The target is a DNA-binding protein from an unclassified Sphingomonas, possibly just one domain of it. The site is a patch of helices and adjoining loops, met by the three binding loops (CDRs) of a nanobody. The structures and binding effects described here are all computed, and none has been measured.

Target sequence: MVSNASPADLLYGLAAIGDHLGLTARQVENLASKGELPTLKLASTVCARRSTIAKHFAAAERAAMTKREGR

Starting nanobody: QVQLVESGGGLVQAGGSLRLSCAASGRTLGYFPMAWFRQAPGKEREFVAAVSVLGITNYADSVKGRFTISRDNAKNTVFLQMNSLKPEDTAVYYCAALLSFRGGYSESNVAYWGQGTQVTVSS

Backbone model:
Amino acid sequence: MVSNASPADLLYGLAAIGDHLGLTARQVENLASKGELPTLKLASTVCARRSTIAKHFAAAERAAMTKREGR
Amino acid sequence: QVQLVESGGGLVQAGGSLRLSCAASGRTLGYFPMAWFRQAPGKEREFVAAVSVLGITNYADSVKGRFTISRDNAKNTVFLQMNSLKPEDTAVYYCAALLSFRGGYSESNVAYWGQGTQVTVSS
């Protein structure tokens, strides 16, 4: 049972991940299969955590900004 | 817990522009799609615009082409640029963190609300 005091961090399934990102389930599946999204599996279901996705894209953005600023 | 604080509202003449800001405290906004809603006197709160964590946007038909939502995750801030304002845009504007970007724009899909900022567009 999940409390509504805070939103659940886990996104269960390709559709939920897509709903979060603004992508289709197919786009999410393609990115996950290429290792471009930090996903995990619970049995046969592809899942992701909001927090892990946020850290992933923040790190990529910081790396790009550091490269531009370090020129 | 996320606390959302809007600013930038005010009185503006029809045809004018305003930019609203929504600053977050607590958790990073990178965890949530973000949206703006508005509530005119005597009406229900309605969806205005949303932006996903990747920057993908969606707009209510009544504001398409006039309003632009954006986010700056490094500053933990969301913006709403409002151009070509009309008197019917007069409302309290609320920043919101959504549970999902495609989960619909009913209030049941909203995790956190801001306190609102008044926008008044005069003729």

Numbering is sequential along each chain and follows no antibody scheme. Substitutions are always in the binder, and each trial is compared with the parent, the best design so far.

## Trial 1: L54F + I56P

In CDR2, Leu54 rests against target Leu21, Leu23 and Phe57, and Ile56 against target Gly22. What happens with L54F + I56P?

Prediction: The pair greatly diminishes binding, and no reliable pose emerges. Phenylalanine may crowd the hydrophobic patch, or proline may distort the loop.

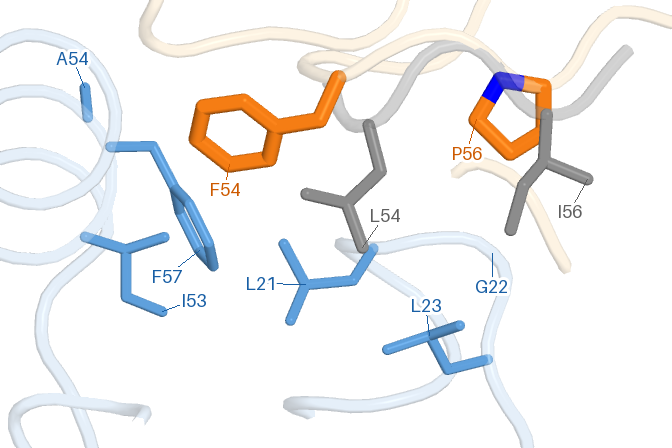
L54F + I56P near target Leu21, Gly22, Leu23 and Phe57, with old side chains gray, new ones orange and target residues blue. Each close-up shows one of several predicted models, with close polar atoms joined by dashes; the text follows the consensus of the predictions, so the two can differ.

## Trial 2: L98R + F101P

In CDR3, Leu98 grazes target Arg50, while Phe101 lies against target Gly22 and hydrogen-bonds to target Asp19, backbone to backbone. How does L98R + F101P fare?

Prediction: Binding falls sharply, and the pose is uncertain. Proline restricts the backbone and lacks an amide hydrogen, and arginine may repel Arg50. Either could be responsible.

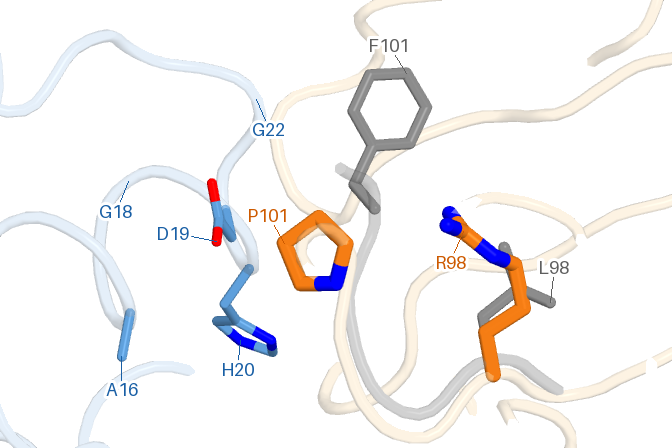
L98R + F101P overlaid on the parent's pose, near target Asp19 and Gly22.

## Trial 3: F32N + F101Y

Phe32 in CDR1 contacts target Pro7, and Phe101 meets target Asp19 and Gly22. What does the more polar F32N + F101Y do?

Prediction: It greatly diminishes binding, leaving no dependable pose. Losing the ring against Pro7 is a plausible cause, though the added hydroxyl at 101 may also matter.

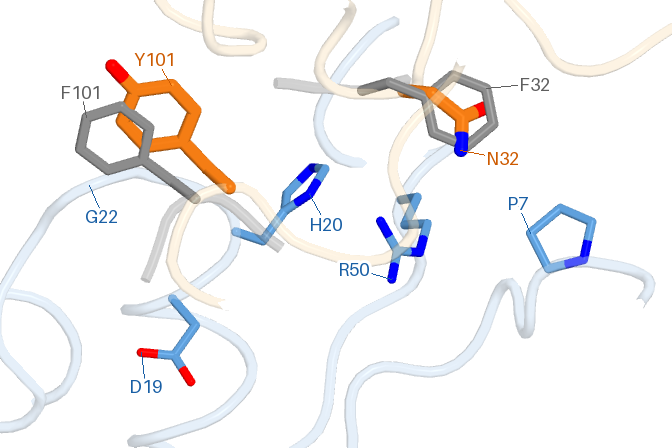
F32N + F101Y near target Pro7, Asp19 and Gly22.

## Trial 4: V53N + L98D

Val53 in CDR2 sits against target His20, and Leu98 brushes target Arg50. What follows from V53N + L98D?

Prediction: Binding is much diminished, with no trustworthy pose. Although aspartate could in principle pair with Arg50, both substitutions remove nonpolar side chains that may support the interface or the loops.

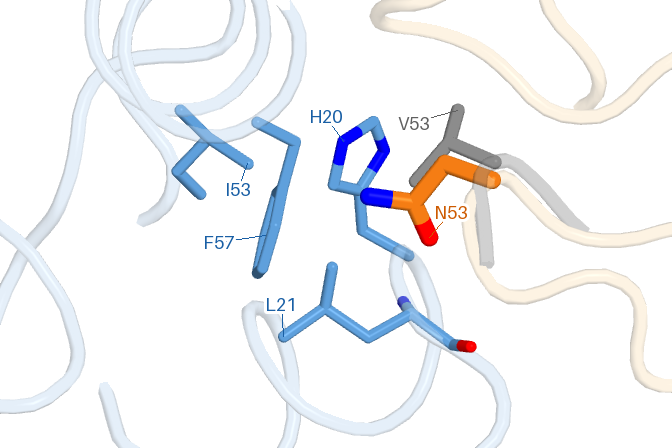
V53N overlaid on the parent's pose, near target His20 and Leu21.

## Trial 5: Y112L

Tyr112 in CDR3 leans on target Pro7. How does leucine compare, in Y112L?

Prediction: This substitution alone greatly diminishes binding, and the pose is unresolved. Aromatic rings stack well on proline, so hydrophobicity alone may not be enough here.

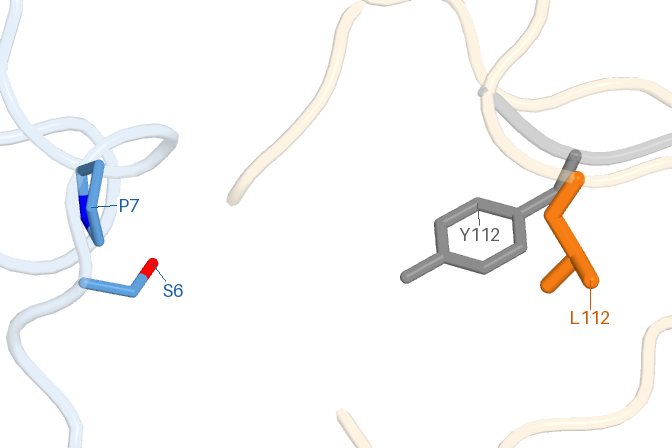
Y112L near target Ser6 and Pro7.

## Trial 6: R27Y + F101V

Arg27 in CDR1 only skims target Ser6, while Phe101 engages target Asp19 and Gly22. What is the effect of R27Y + F101V?

Prediction: A large loss of binding follows, without a credible pose. Valine may cover Gly22 less well than a ring, but its effect cannot be separated from that of R27Y.

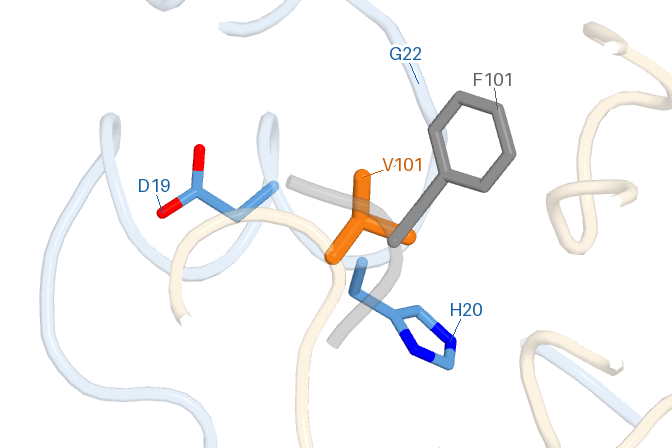
F101V overlaid on the parent's pose, near target Asp19 and Gly22.

## Trial 7: S52D + Y112M

Ser52 in CDR2 hydrogen-bonds to the backbone of target Leu21, and Tyr112 touches target Pro7. Where does S52D + Y112M lead?

Prediction: Binding drops steeply, and no pose is convincing. Charged aspartate cannot donate a hydrogen bond as serine can, and methionine, like leucine, offers Pro7 no ring. Both may contribute.

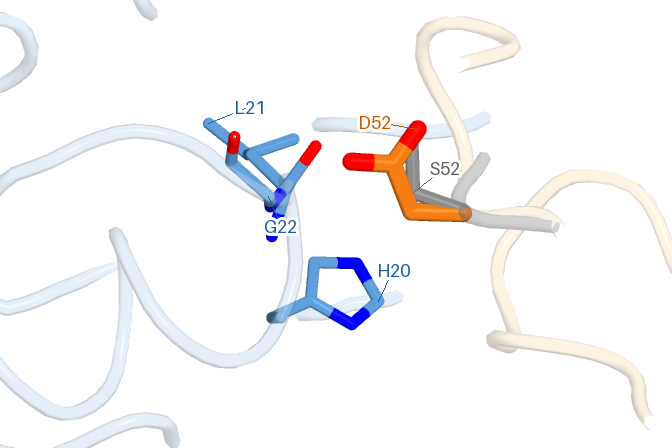
S52D overlaid on the parent's pose, near target Leu21.

## Trial 8: L54F

Leu54 nestles among target Leu21, Leu23 and Phe57. What does L54F do by itself?

Prediction: It greatly diminishes binding, again without a reliable pose. The ring may be too bulky for this patch, and trial 1's loss need not have involved proline.

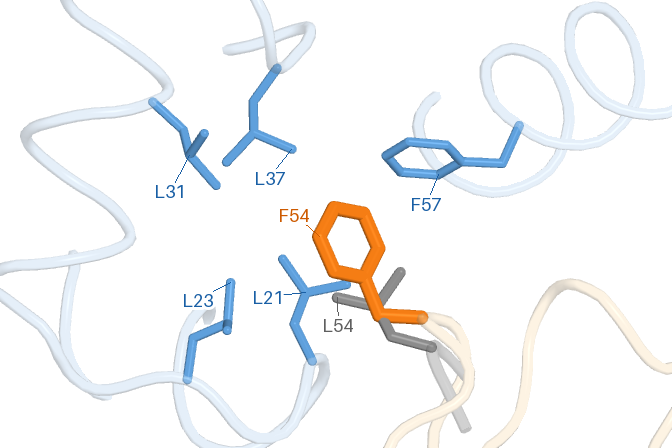
L54F near target Leu21, Leu23 and Phe57.

## Trial 9: P33T

Pro33 in CDR1 makes only glancing contact with target His20. How does the binder respond to P33T?

Prediction: Binding is severely diminished and the pose is in doubt. So light a contact does not explain this, but proline may hold the loop in shape.

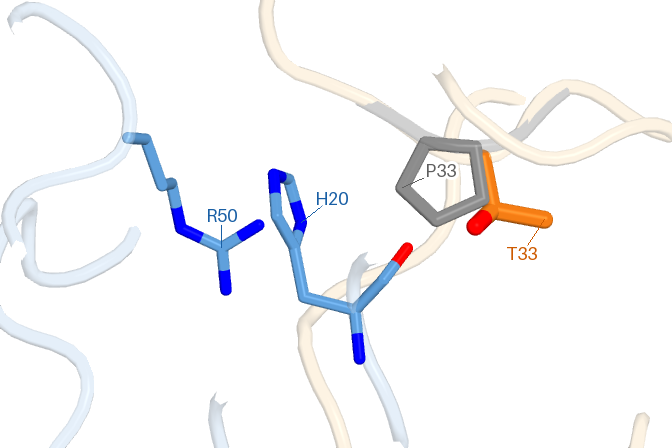
P33T overlaid on the parent's pose, near target His20.

## Trial 10: R27L

Arg27 lies just within reach of target Ser6. What comes of removing its charge with R27L?

Prediction: Binding is essentially unchanged, and the parent stays. Leu27 makes no lasting target contact, although binder Phe32 now reaches target Arg50. The arginine at 27 appears dispensable.

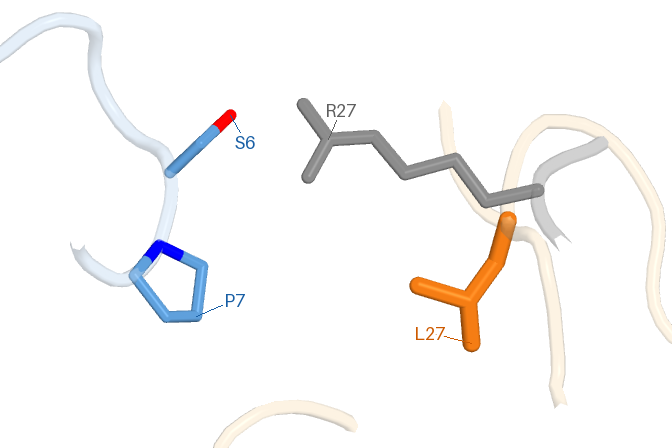
R27L near target Ser6 and Pro7.

## Trial 11: Y31L + L54I

Tyr31 in CDR1 lies on target Ser51 and Ala54, and Leu54 on target Leu21, Leu23 and Phe57. What does Y31L + L54I bring?

Prediction: The pair boosts binding and becomes the parent. Leu31 gives up Ala54 but contacts Arg50 and Ser51, with a backbone hydrogen bond to Arg50. Ile54 keeps leucine's partners, and binder Phe32 gains Arg50. A smaller residue at 31 may let CDR1 settle closer, though neither substitution is tested alone.

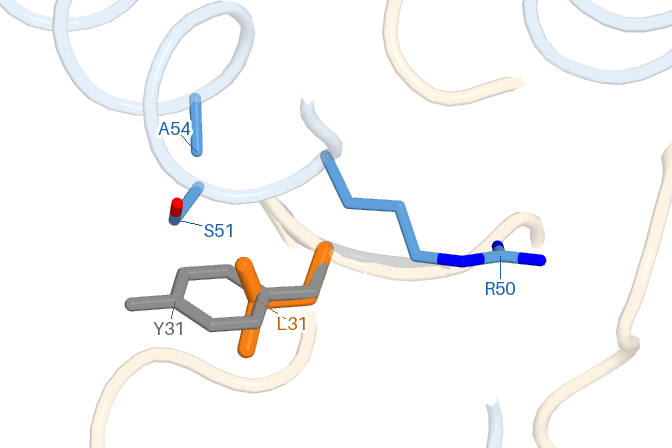
Y31L near target Arg50, Ser51 and Ala54.

## Trial 12: F32Y + S100R

Phe32 now touches target Pro7 and Arg50, while Ser100 in CDR3 touches target Asp19. How does F32Y + S100R compare?

Prediction: Binding is boosted, and both substitutions are carried forward. Each residue keeps the same partners, so contacts alone do not explain the gain. Tyrosine preserves the ring, and arginine may complement Asp19's negative charge, though it shows no salt bridge.

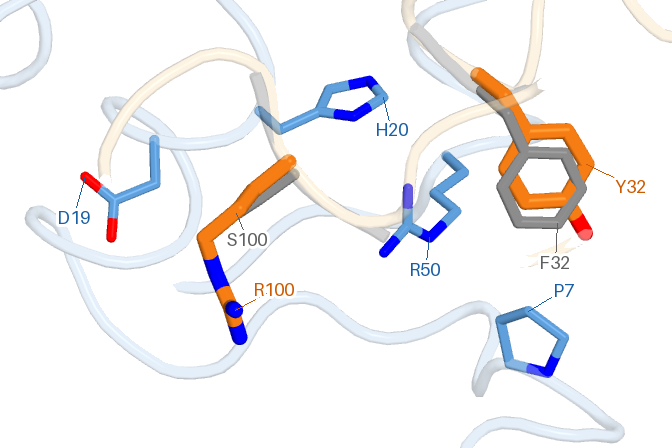
F32Y + S100R near target Pro7, Asp19 and Arg50.

## Trial 13: F101Y + R102F

Phe101 and Arg102 in CDR3 both touch target Gly22 and make backbone hydrogen bonds with target Asp19. Arg102 also lies along target Asp19, Leu23 and Thr24, hydrogen-bonding to Leu23's backbone. What happens with F101Y + R102F?

Prediction: Binding is greatly diminished, with no secure pose. Phenylalanine cannot reproduce arginine's polar side-chain contacts, but F101Y, also present in trial 3, may share the blame.

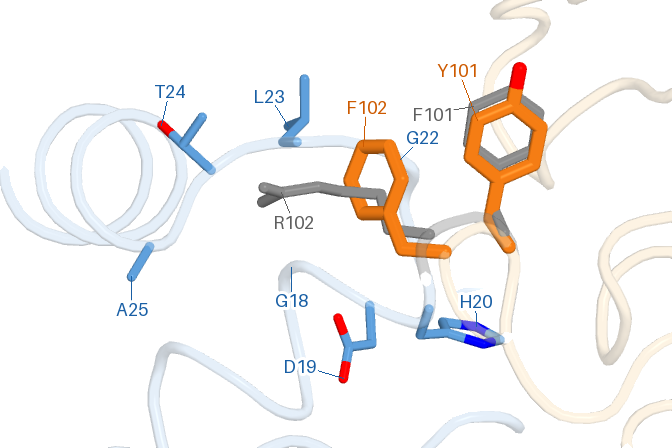
F101Y + R102F near target Asp19, Gly22, Leu23 and Thr24.

## Trial 14: Y32D + S52G

Tyr32 rests on target Pro7 and Arg50, and Ser52 bonds to the backbone of target Leu21. What does Y32D + S52G yield?

Prediction: The pair sharply diminishes binding and leaves the pose undetermined. Any attraction between aspartate and Arg50 seems insufficient to offset losing the ring, the serine hydroxyl, or both.

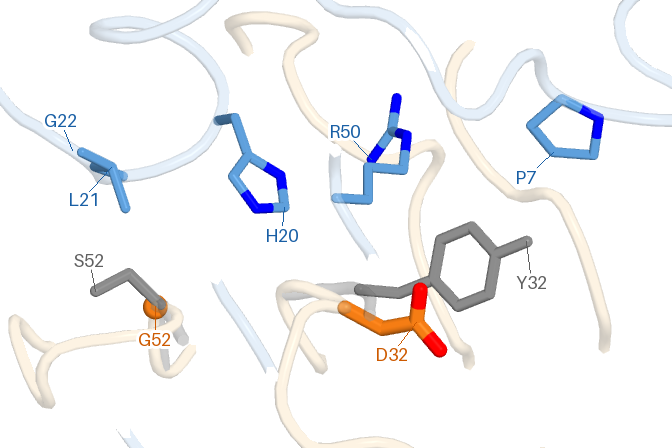
Y32D + S52G overlaid on the parent's pose, near target Pro7, Leu21 and Arg50.

## Trial 15: L99I

Leu99 in CDR3 presses on target Pro7 and makes a backbone hydrogen bond to target Arg50. What does moving its branch point with L99I do?

Prediction: It boosts binding and joins the parent. Ile99 keeps both interactions, while binder Ala111 gains contact with Pro7 and binder Tyr112 hydrogen-bonds to target Ser6. Branching nearer the backbone may seat CDR3 better against this target loop.

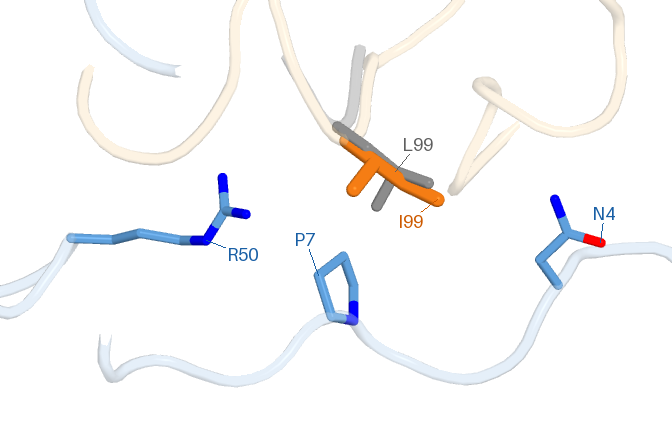
L99I near target Asn4, Pro7 and Arg50.

## Trial 16: P33D

Pro33 still only brushes target His20. How does an acidic residue fare there, in P33D?

Prediction: Binding suffers a large loss, and no firm pose is found. Threonine did likewise, which suggests that proline's shape matters more than its slight contact.

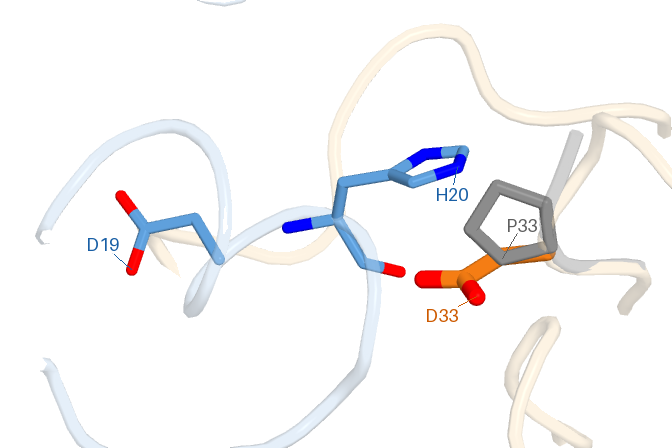
P33D overlaid on the parent's pose, near target Asp19 and His20.

## Trial 17: L31I

Leu31 sits against target Arg50 and Ser51. What does the same exchange of isomers do here, in L31I?

Prediction: It diminishes binding, so leucine stays. Ile31 keeps Arg50 but loses Ser51, perhaps because branching next to the backbone fits this helix surface less well.

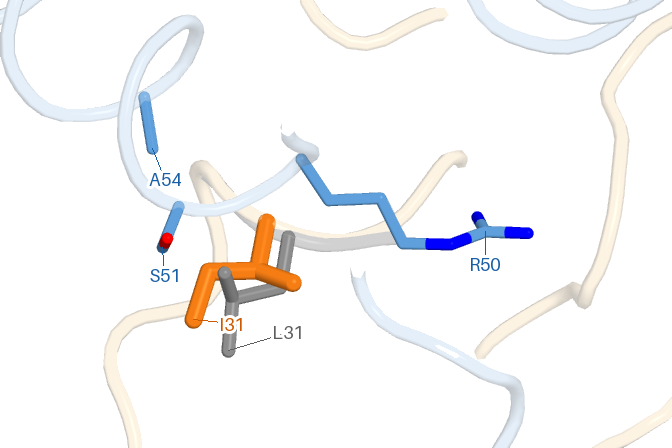
L31I near target Arg50 and Ser51.

## Trial 18: R102V

Arg102 now forms a salt bridge with target Asp19, alongside its backbone bond there and its contacts with target Gly22, Leu23 and Thr24. What is the result of R102V?

Prediction: Binding is diminished, and the parent stands. Val102 retains the backbone bond and the contacts with Asp19 and Gly22, but loses the salt bridge, Leu23 and Thr24. Arginine's reach and charge both seem useful.

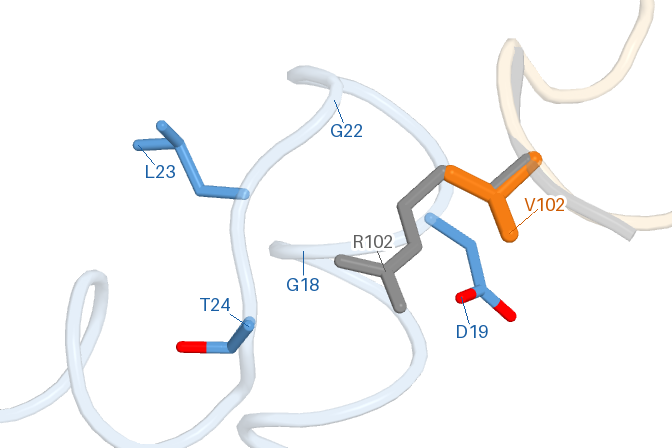
R102V near target Asp19, Gly22, Leu23 and Thr24.

## What the target wants

The best design comes from trial 15 and carries Y31L + F32Y + L54I + L99I + S100R. It is predicted to bind far better than the start, with moderate confidence in the modelled interface.

Final nanobody: QVQLVESGGGLVQAGGSLRLSCAASGRTLGLYPMAWFRQAPGKEREFVAAVSVIGITNYADSVKGRFTISRDNAKNTVFLQMNSLKPEDTAVYYCAALIRFRGGYSESNVAYWGQGTQVTVSS

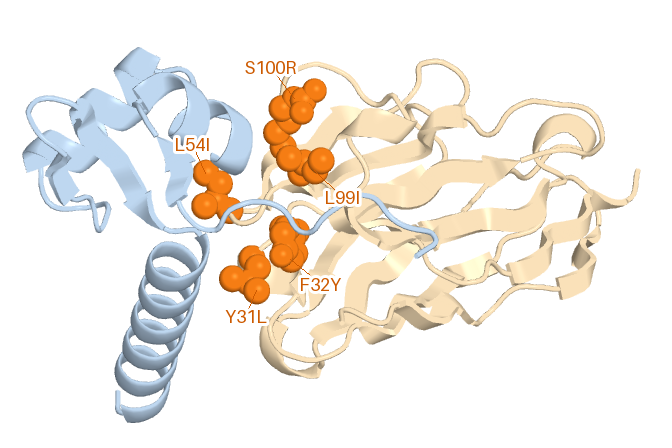
The final complex, with the target pale blue, the binder pale orange and side chains that differ from the start as orange spheres.

Around target Pro7 and Arg50, the predictions favor aromatic rings at binder positions 32 and 112 and isoleucine at 99, with leucine at 31 reaching target Ser51. For target Leu21, Leu23 and Phe57, they favor a branched aliphatic residue at binder position 54. Along target Asp19 to Thr24, they favor a long, positive side chain at binder position 102. Binder Ser52, Val53, Ile56, Arg100 and Phe101 complete the interface, though their individual contributions are untested.

The predictions argue against phenylalanine at 54, isoleucine at 31, valine at 102, and removing the ring at 112. They also favor keeping binder Pro33, despite how little of the target it touches.